Engineer: The target is a transposase family protein from Thiotrichales, possibly a single domain of it.

Its sequence is: MAEYSFNALKSNEKAFVAMTSLNVKEFLGLLERFSAAYQTDLHARGKRVDETRGRSDGKLALIEDKLFFILFYLKTYPLQEVLAYSFDLPQSVANHWIHRLCPVLQSALDNMGHKPIRLSSELMERLAEEGQGVNGSDARTH

The starting minibinder, 69 residues long, is: QSWLAELQDLLEDILNHANDKEKMTAYKAQFRQLAREIRKNPDLRNEPQFKRIMKEYRSVFPDEEEDDQ

Predicted complex (target, then binder):
């Protein structure tokens, strides 16, 4: 099984930077803001936090793996079939996470009092493009 | 605890376990059963939250019939 996860790659800094554009320290700094933004997204969707069932053991269940996933997508911009294979997900599920996690990442970046992390202009452009696609398609549904 | 919040929780469980066919299948069965019960209640089935949850589910699993009842 491919080990496209934070825990599997954090000890290989060169590969980690190549896949995310961030070193581990920068990634962990962004993770705090991303985690908060993700919780806000869950609240807006109506998900209740349950202390007895607050975690999941599935693929991408860990917040750090969600952040790794979306940074990997924005950095390498793979065919979605390749992305889905790399993360052992159905393609429609990988597509769902792209569209859901891009706004979460944008919110994390926007909510900083000062930014500890700079994403490249290319990654910021890709992030903005994914946000437009989601909004545009919304206008075409009943 | 509302049924709509539970339905949202089940959708999250499906999405987080998409790599595990047995768990995903089990969560989908629970999701579909709860959705069927919600549809029996006019106050719940017309809620915007229910419609958003079901739209999201269908976008992820477009090959499934909406109501296999």
């Amino acid at each position: 099984m491919a080990e496209y996860s934070f825990n599997a790659l954090k000890s290989n800094e060169k590969a980690f930077v190549a896949m995310t554009s961030l070193n581990v320290k920068e990634f962990l700094g962004l993770l705090e803001r991303f985690s908060a933004a993700y919780q806000t997204d869950l609240h807006a969707r109506g998900k209740r936090v349950d202390e007895t069932r607050g975690r999941s053991d599935g693929k991408l269940a860990l917040i750090e793996d969600k952040l790794f996933f979306i940074l990997f997508y924005l950095k390498t911009y793979p065919l979605q079939e390749v992305l889905a294979y790399s993360f052992d997900l159905p393609q429609s599920v990988a597509n769902h996470w792209i569209h859901r996690l891009c706004p979460v990442l944008q919110s994390a970046l926007d909510n900083m009092g000062h930014k500890p992390i700079r994403l490249s202009s290319e990654l910021m452009e890709r992030l903005a493009e994914e946000g437009q696609g989601v909004n545009g398609s919304d206008a075409r549904t009943h | 605890q509302s049924w709509l919040a539970e339905l949202q929780d089940l959708l999250e469980d499906i999405l987080n376990h998409a790599n595990d066919k047995e768990k995903m299948t089990a969560y989908k069965a629970q999701f579909r059963q709860l959705a069927r019960e919600i549809r029996k209640n006019p106050d719940l089935r017309n809620e915007p939250q229910f419609k958003r949850i079901m739209k999201e589910y269908r976008s992820v699993f477009p090959d499934e019939e909406e109501d296999d009842q």

Where does it sit?

Analyst: On a patch of target helices and loops that includes the basic Arg45, Lys47 and Arg100 and the aromatic His96 and Trp97. The binder faces it with helix 1, the following loop and helix 4. Every structure and outcome here is predicted, not measured.

Engineer: Binder Leu15, in helix 1, rests against target His96 and Trp97. Does L15H help or hurt?

Analyst: It hurts predicted binding badly, and the mutant has no reliable pose. Polar histidine is probably a poor substitute for leucine against those rings.

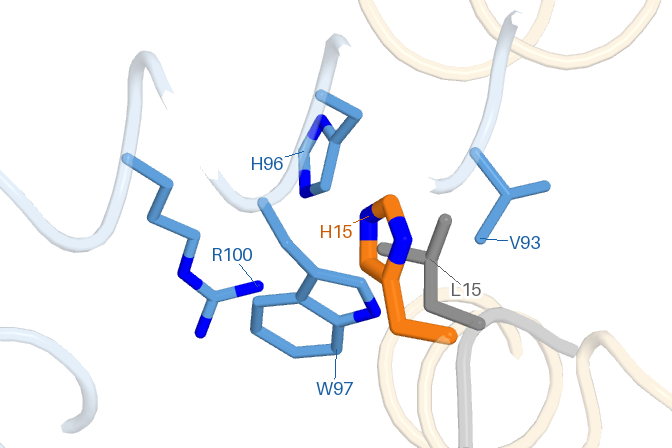
L15H overlaid on the parent's pose near target Val93, His96 and Trp97, with the old side chain gray, the new one orange and target residues blue. Throughout, dashed lines are the polar contacts of just the one model drawn; the description keeps to bonds found in a majority of the models.

Engineer: In helix 1, Leu4 has no steady contact, while Asn16 touches target Ala61 and hydrogen-bonds to Lys66 and the Lys59 backbone. True or false: L4V+N16F would cost some binding.

Analyst: False; it gains predicted binding and becomes the parent sequence. Phe16 keeps the backbone bond and lies against target Ala61, Lys66 and Trp97, while Val4 only grazes Arg45 and Gly46. The ring's packing may explain it, but the mutations aren't separated.

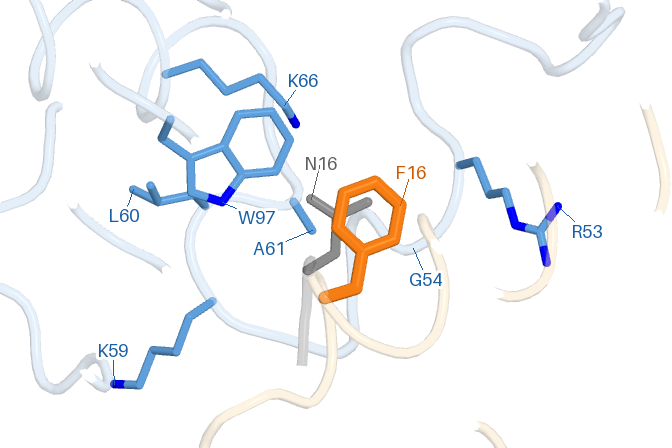
N16F with target Lys59, Ala61, Lys66 and Trp97.

Engineer: Would ordering F16Y, changing that ring beside target Lys66 and Trp97, give me a better binder?

Analyst: Yes, a far better one by prediction, and it is carried forward. Tyr16 keeps those contacts, adds target Arg55, Gly58 and Leu60, and hydrogen-bonds to Lys66. It seems to combine phenylalanine's packing with asparagine's polar bonding.

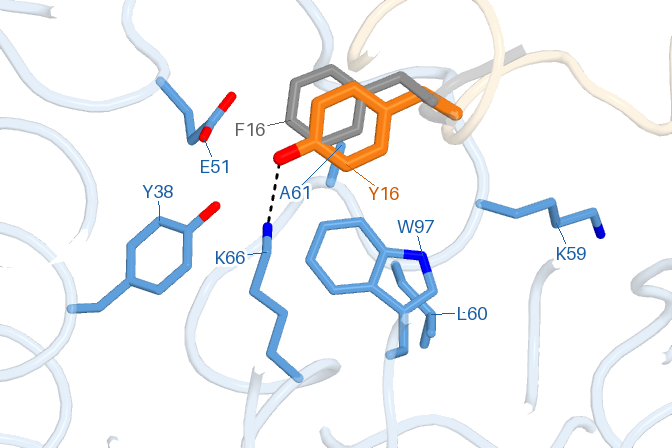
F16Y with target Tyr38, Leu60, Ala61, Lys66 and Trp97.

Engineer: Binder loop residue Asn19 touches target Lys59 and hydrogen-bonds to Asp88. Does the N19W mutant bind more tightly than the parent sequence?

Analyst: No; predicted binding is weaker. Trp19 still meets Lys59, but the Asp88 bond goes, and binder His17 leaves target Asp57. The added bulk apparently cannot repay those losses.

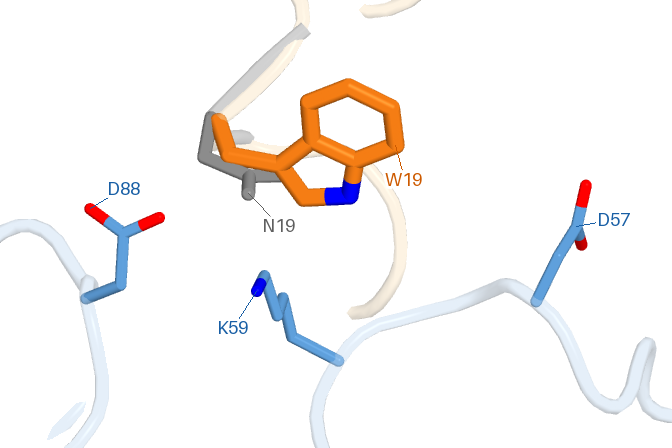
N19W with target Asp57, Lys59 and Asp88.

Engineer: Glu12 in helix 1 forms salt bridges with target Lys47 and Arg100, and Ser59 in helix 4 brushes target Ser92. Does E12D+S59Q help or hurt?

Analyst: It helps in the prediction, and both mutations join the parent sequence. The shorter Asp12 keeps both bridges, Gln59 still only brushes Ser92, and Tyr16 loses target Arg55. These contacts don't explain the gain.

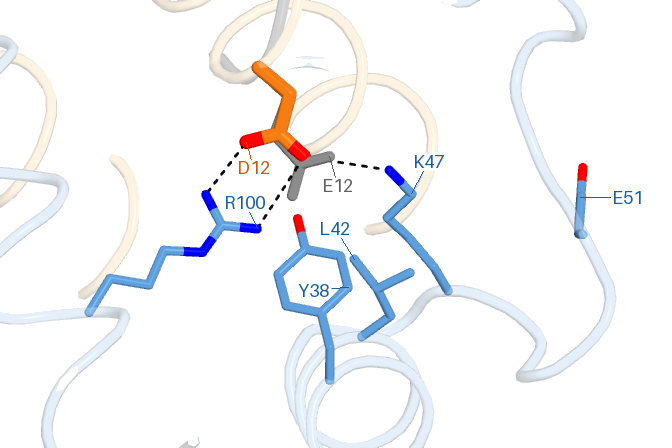
E12D with target Leu42, Lys47 and Arg100.

Engineer: Leu15 now touches target Val93, His96 and Trp97, while Tyr16 sits among target residues 58 to 61, Lys66 and Trp97. True or false: L15N+Y16M would cost some binding.

Analyst: True, much of the predicted binding is lost, and no dependable pose emerges. Removing leucine's nonpolar surface, tyrosine's ring and hydroxyl, or both could be responsible.

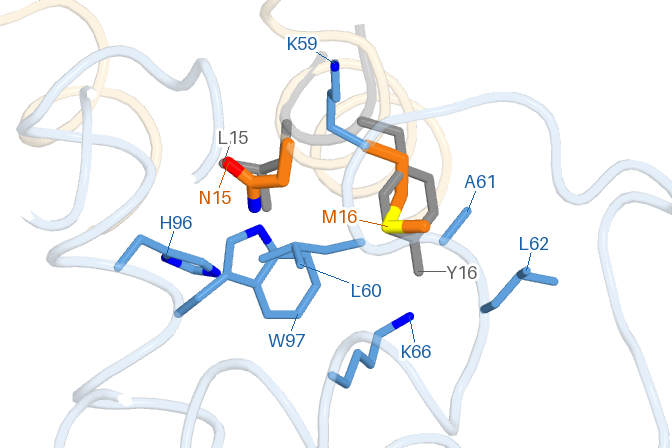
L15N+Y16M overlaid on the parent's pose near target Lys59, Lys66, His96 and Trp97.

Engineer: Ser2 in helix 1 makes no lasting contact, and Val60 in helix 4 hydrogen-bonds through its backbone to target Ser92. Would ordering S2D+V60A give me a better binder?

Analyst: No, an equivalent one is expected, so the parent sequence stays. Asp2 remains free and Ala60 keeps the bond, which needs no particular side chain. Binder Ala18 and Phe61 pick up target Val93, without evident benefit.

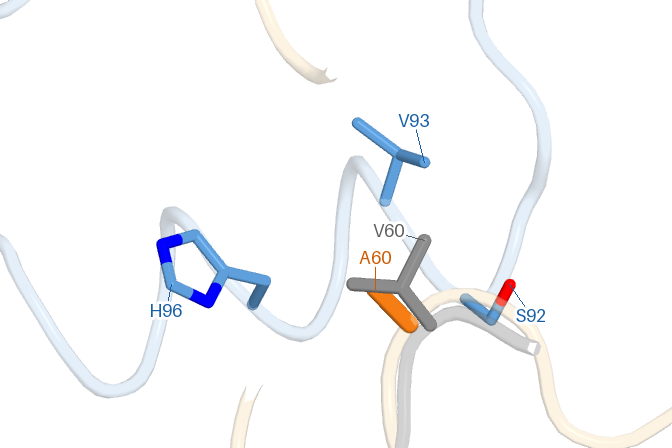
V60A with target Ser92, Val93 and His96.

Engineer: In helix 1, Ala5 grazes target Gly46 and Lys47, and Asp9 forms salt bridges with Lys47 and Arg53. Does A5Y+D9E bind more tightly?

Analyst: No; computed binding is far weaker. Tyr5 settles against Gly46 and Lys47, but Glu9 loses both bridges, merely touching Arg53. Binder Gln49 also loses its bond to the target's Ala44 backbone. The longer acid may be misplaced, or the tyrosine may crowd that loop.

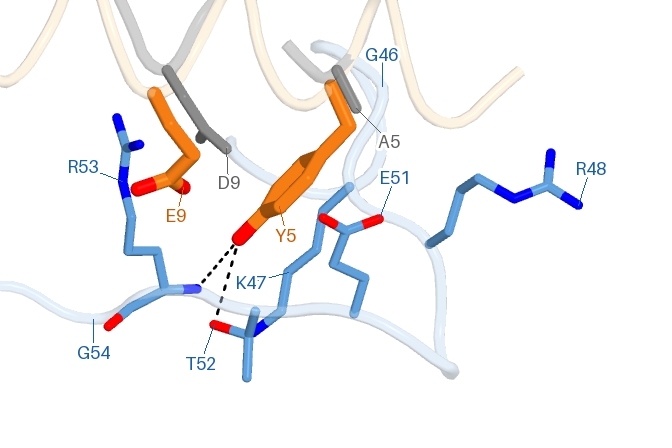
A5Y+D9E with target Gly46, Lys47 and Arg53.

Engineer: Does S2D alone, at that unengaged binder serine, help or hurt?

Analyst: Neither, by prediction, and it isn't kept. Asp2 finds no steady partner, so its charge probably lies too far from the target's basic residues.

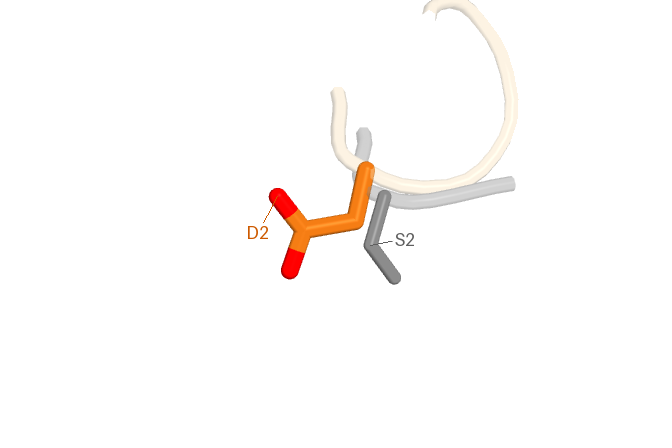
S2D, with no target residue close enough to draw.

Engineer: Asp13 in helix 1 pairs with target Arg53. True or false: D13L would cost some binding.

Analyst: False; predicted binding is retained, and the parent sequence stands. Leu13 makes no stable contact. The bridge seems dispensable, perhaps because binder Asp9 also engages Arg53.

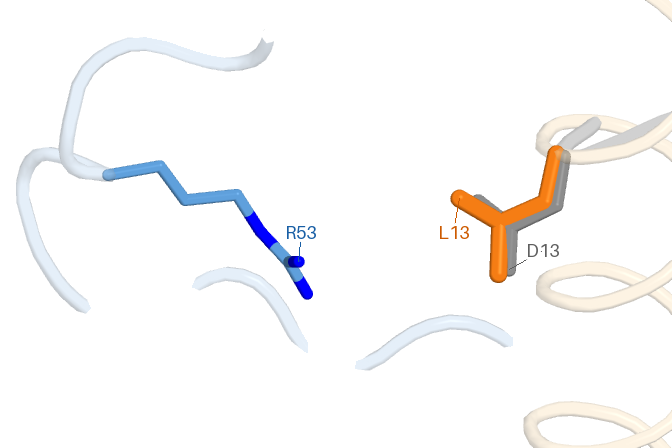
D13L with target Arg53.

Engineer: Gln8 in helix 1 lies against target Arg45 and Lys47, and Tyr16 against Lys66, Trp97 and the neighboring loop. Would ordering Q8Y+Y16N give me a better binder?

Analyst: No, a far worse one is predicted, with no trustworthy placement. Losing the ring at 16 is a plausible cause, though bulk at 8 may contribute.

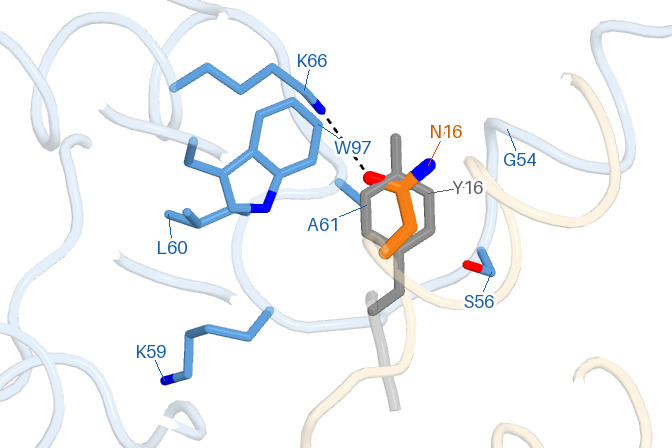
Y16N with target Lys59, Ala61, Lys66 and Trp97.

Engineer: Y16N+V60A changes that same tyrosine and the valine bonded to target Ser92. Does this mutant bind more tightly?

Analyst: No; modelled binding is far weaker. Ala60 keeps its bond. Asn16 still hydrogen-bonds to target Lys59 and Lys66, but packs only against Ala61. That suggests hydrogen bonds cannot replace the ring's broad contact.

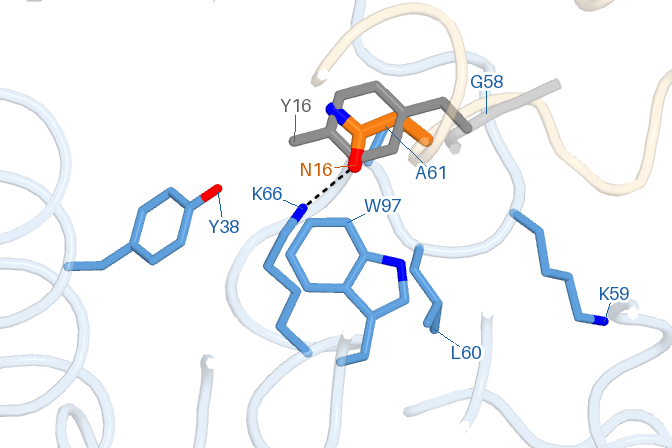
Y16N with target Gly58, Leu60, Ala61, Lys66 and Trp97.

Engineer: Does V60A by itself, beside target Ser92, help or hurt?

Analyst: Neither, in the prediction, so valine stays. The backbone bond survives, and binder His17, Ala18 and Asn19 gain packing with target Gly58, Val93 and Asp88, respectively. This points to Y16N as the cause of the previous loss.

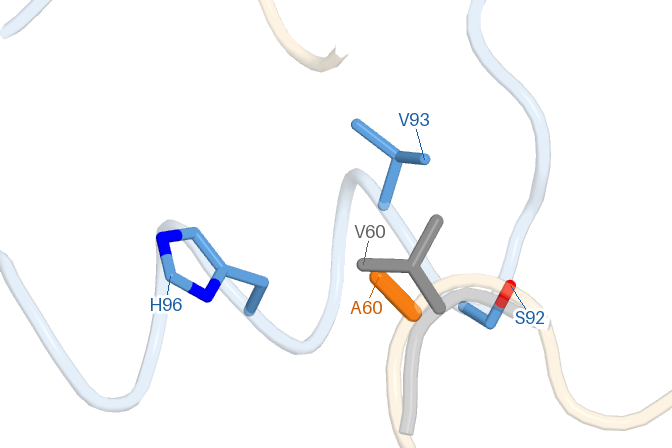
V60A with target Ser92, Val93 and His96.

Engineer: Asp12 bridges target Lys47 and Arg100, while Arg52 in helix 4 touches target Arg45 despite their like charges. True or false: D12E+R52M would cost some binding.

Analyst: True, and the predicted loss is large. Met52 still touches Arg45, without the repulsion, but Glu12 bridges only Arg100. Losing Lys47 may matter, yet glutamate reaches both in an earlier parent sequence, so length alone isn't a full explanation and R52M may contribute.

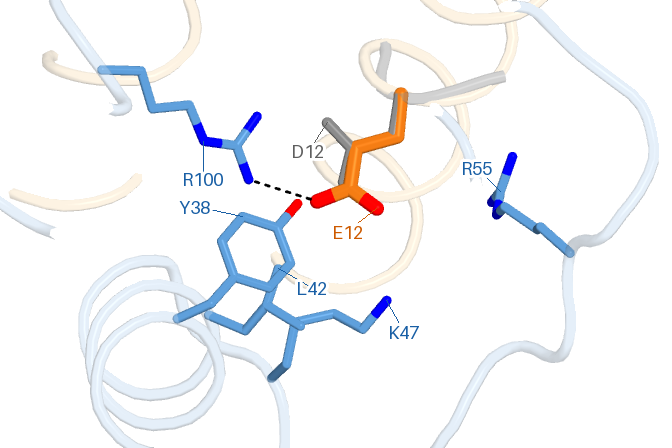
D12E with target Leu42, Lys47 and Arg100.

Engineer: Gln8 contacts target Arg45 and Lys47. Glu56 in helix 4 forms a salt bridge with Arg45 and touches target His96. Would ordering Q8M+E56K give me a better binder?

Analyst: No, a far worse one is expected, and its pose is uncertain. Reversing the charge beside Arg45 probably turns attraction into repulsion, although methionine's share is unknown.

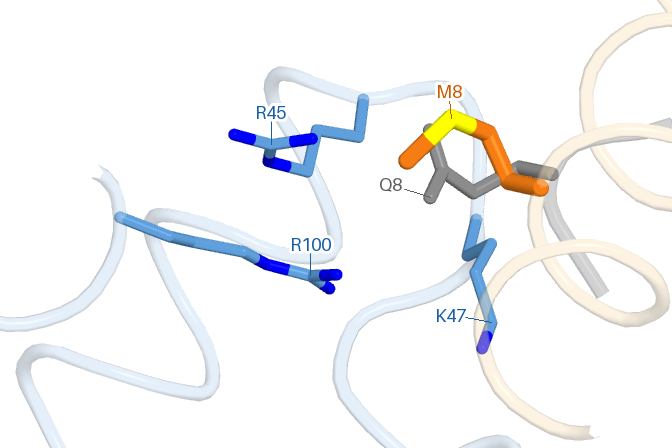
Q8M overlaid on the parent's pose near target Arg45, Lys47 and Arg100.

Engineer: His17, ending helix 1, touches target Asp57, and Asn19 meets target Lys59 and bonds to Asp88. Does H17K+N19H bind more tightly?

Analyst: No; predicted binding is weaker. Lys17 gains a salt bridge with Asp57, while His19 keeps Lys59 but loses the Asp88 bond. N19W loses it too, which suggests that bond matters.

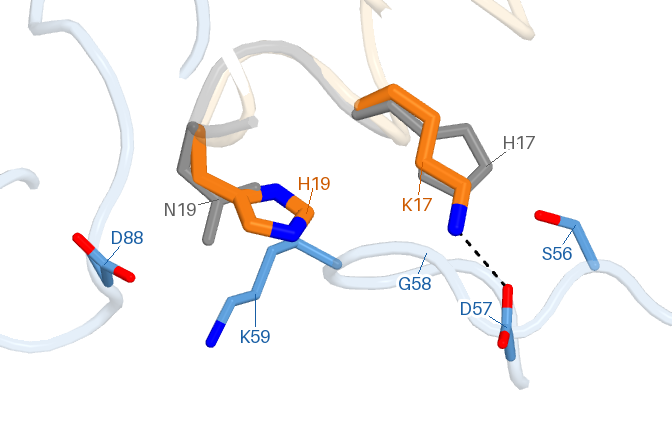
H17K+N19H with target Asp57, Lys59 and Asp88.

Engineer: Does Q8D, replacing the glutamine against target Arg45 and Lys47, help or hurt?

Analyst: It hurts predicted binding. Asp8 bridges Lys47 but leaves Arg45. Meanwhile binder Asp9 loses its Lys47 bridge, Asp12 its Arg100 bridge, and Leu15 its Val93 contact. The new acid seems to compete with existing pairs.

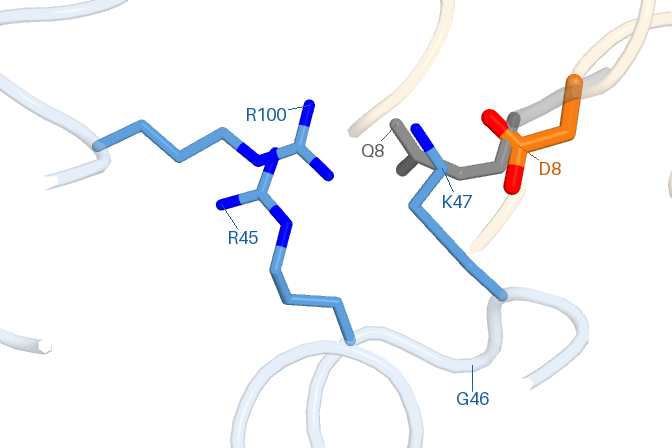
Q8D with target Arg45, Lys47 and Arg100.

Engineer: Which design comes out best overall?

Analyst: The one carrying L4V+E12D+N16Y+S59Q, predicted to bind far better than the start, with a confidently modelled interface.

Its sequence is: QSWVAELQDLLDDILYHANDKEKMTAYKAQFRQLAREIRKNPDLRNEPQFKRIMKEYRQVFPDEEEDDQ

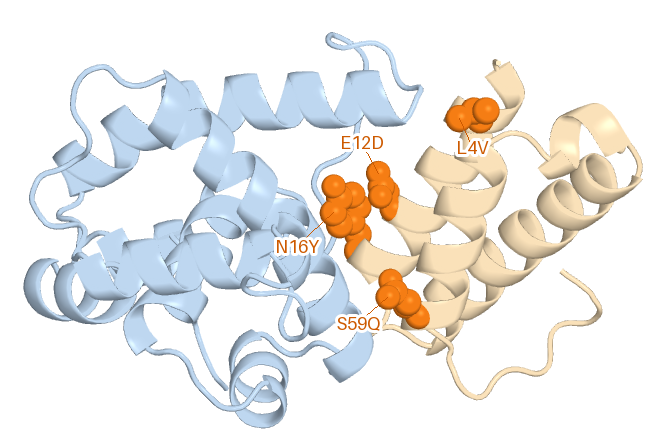
The final complex, with the target pale blue, the binder pale orange and the side chains of L4V+E12D+N16Y+S59Q as orange spheres.

Engineer: So what does this target want from a binder?

Analyst: The predictions favor leucine at binder position 15, against target Val93, His96 and Trp97, and tyrosine at 16, packing broadly while bonding to Lys66. Around them, they favor neutral Gln8, Asn19 bonded to target Asp88, and well-placed acids: Asp9 for target Lys47 and Arg53, Asp12 for Lys47 and Arg100, and Glu56 for Arg45. The case for those acids rests on paired mutations. Binder positions 2, 13 and 60 tolerate the changes tried.

The predictions argue against polar residues at 15, losing the ring at 16, larger rings at 19 and an extra acid at 8, and probably against a positive charge at 56.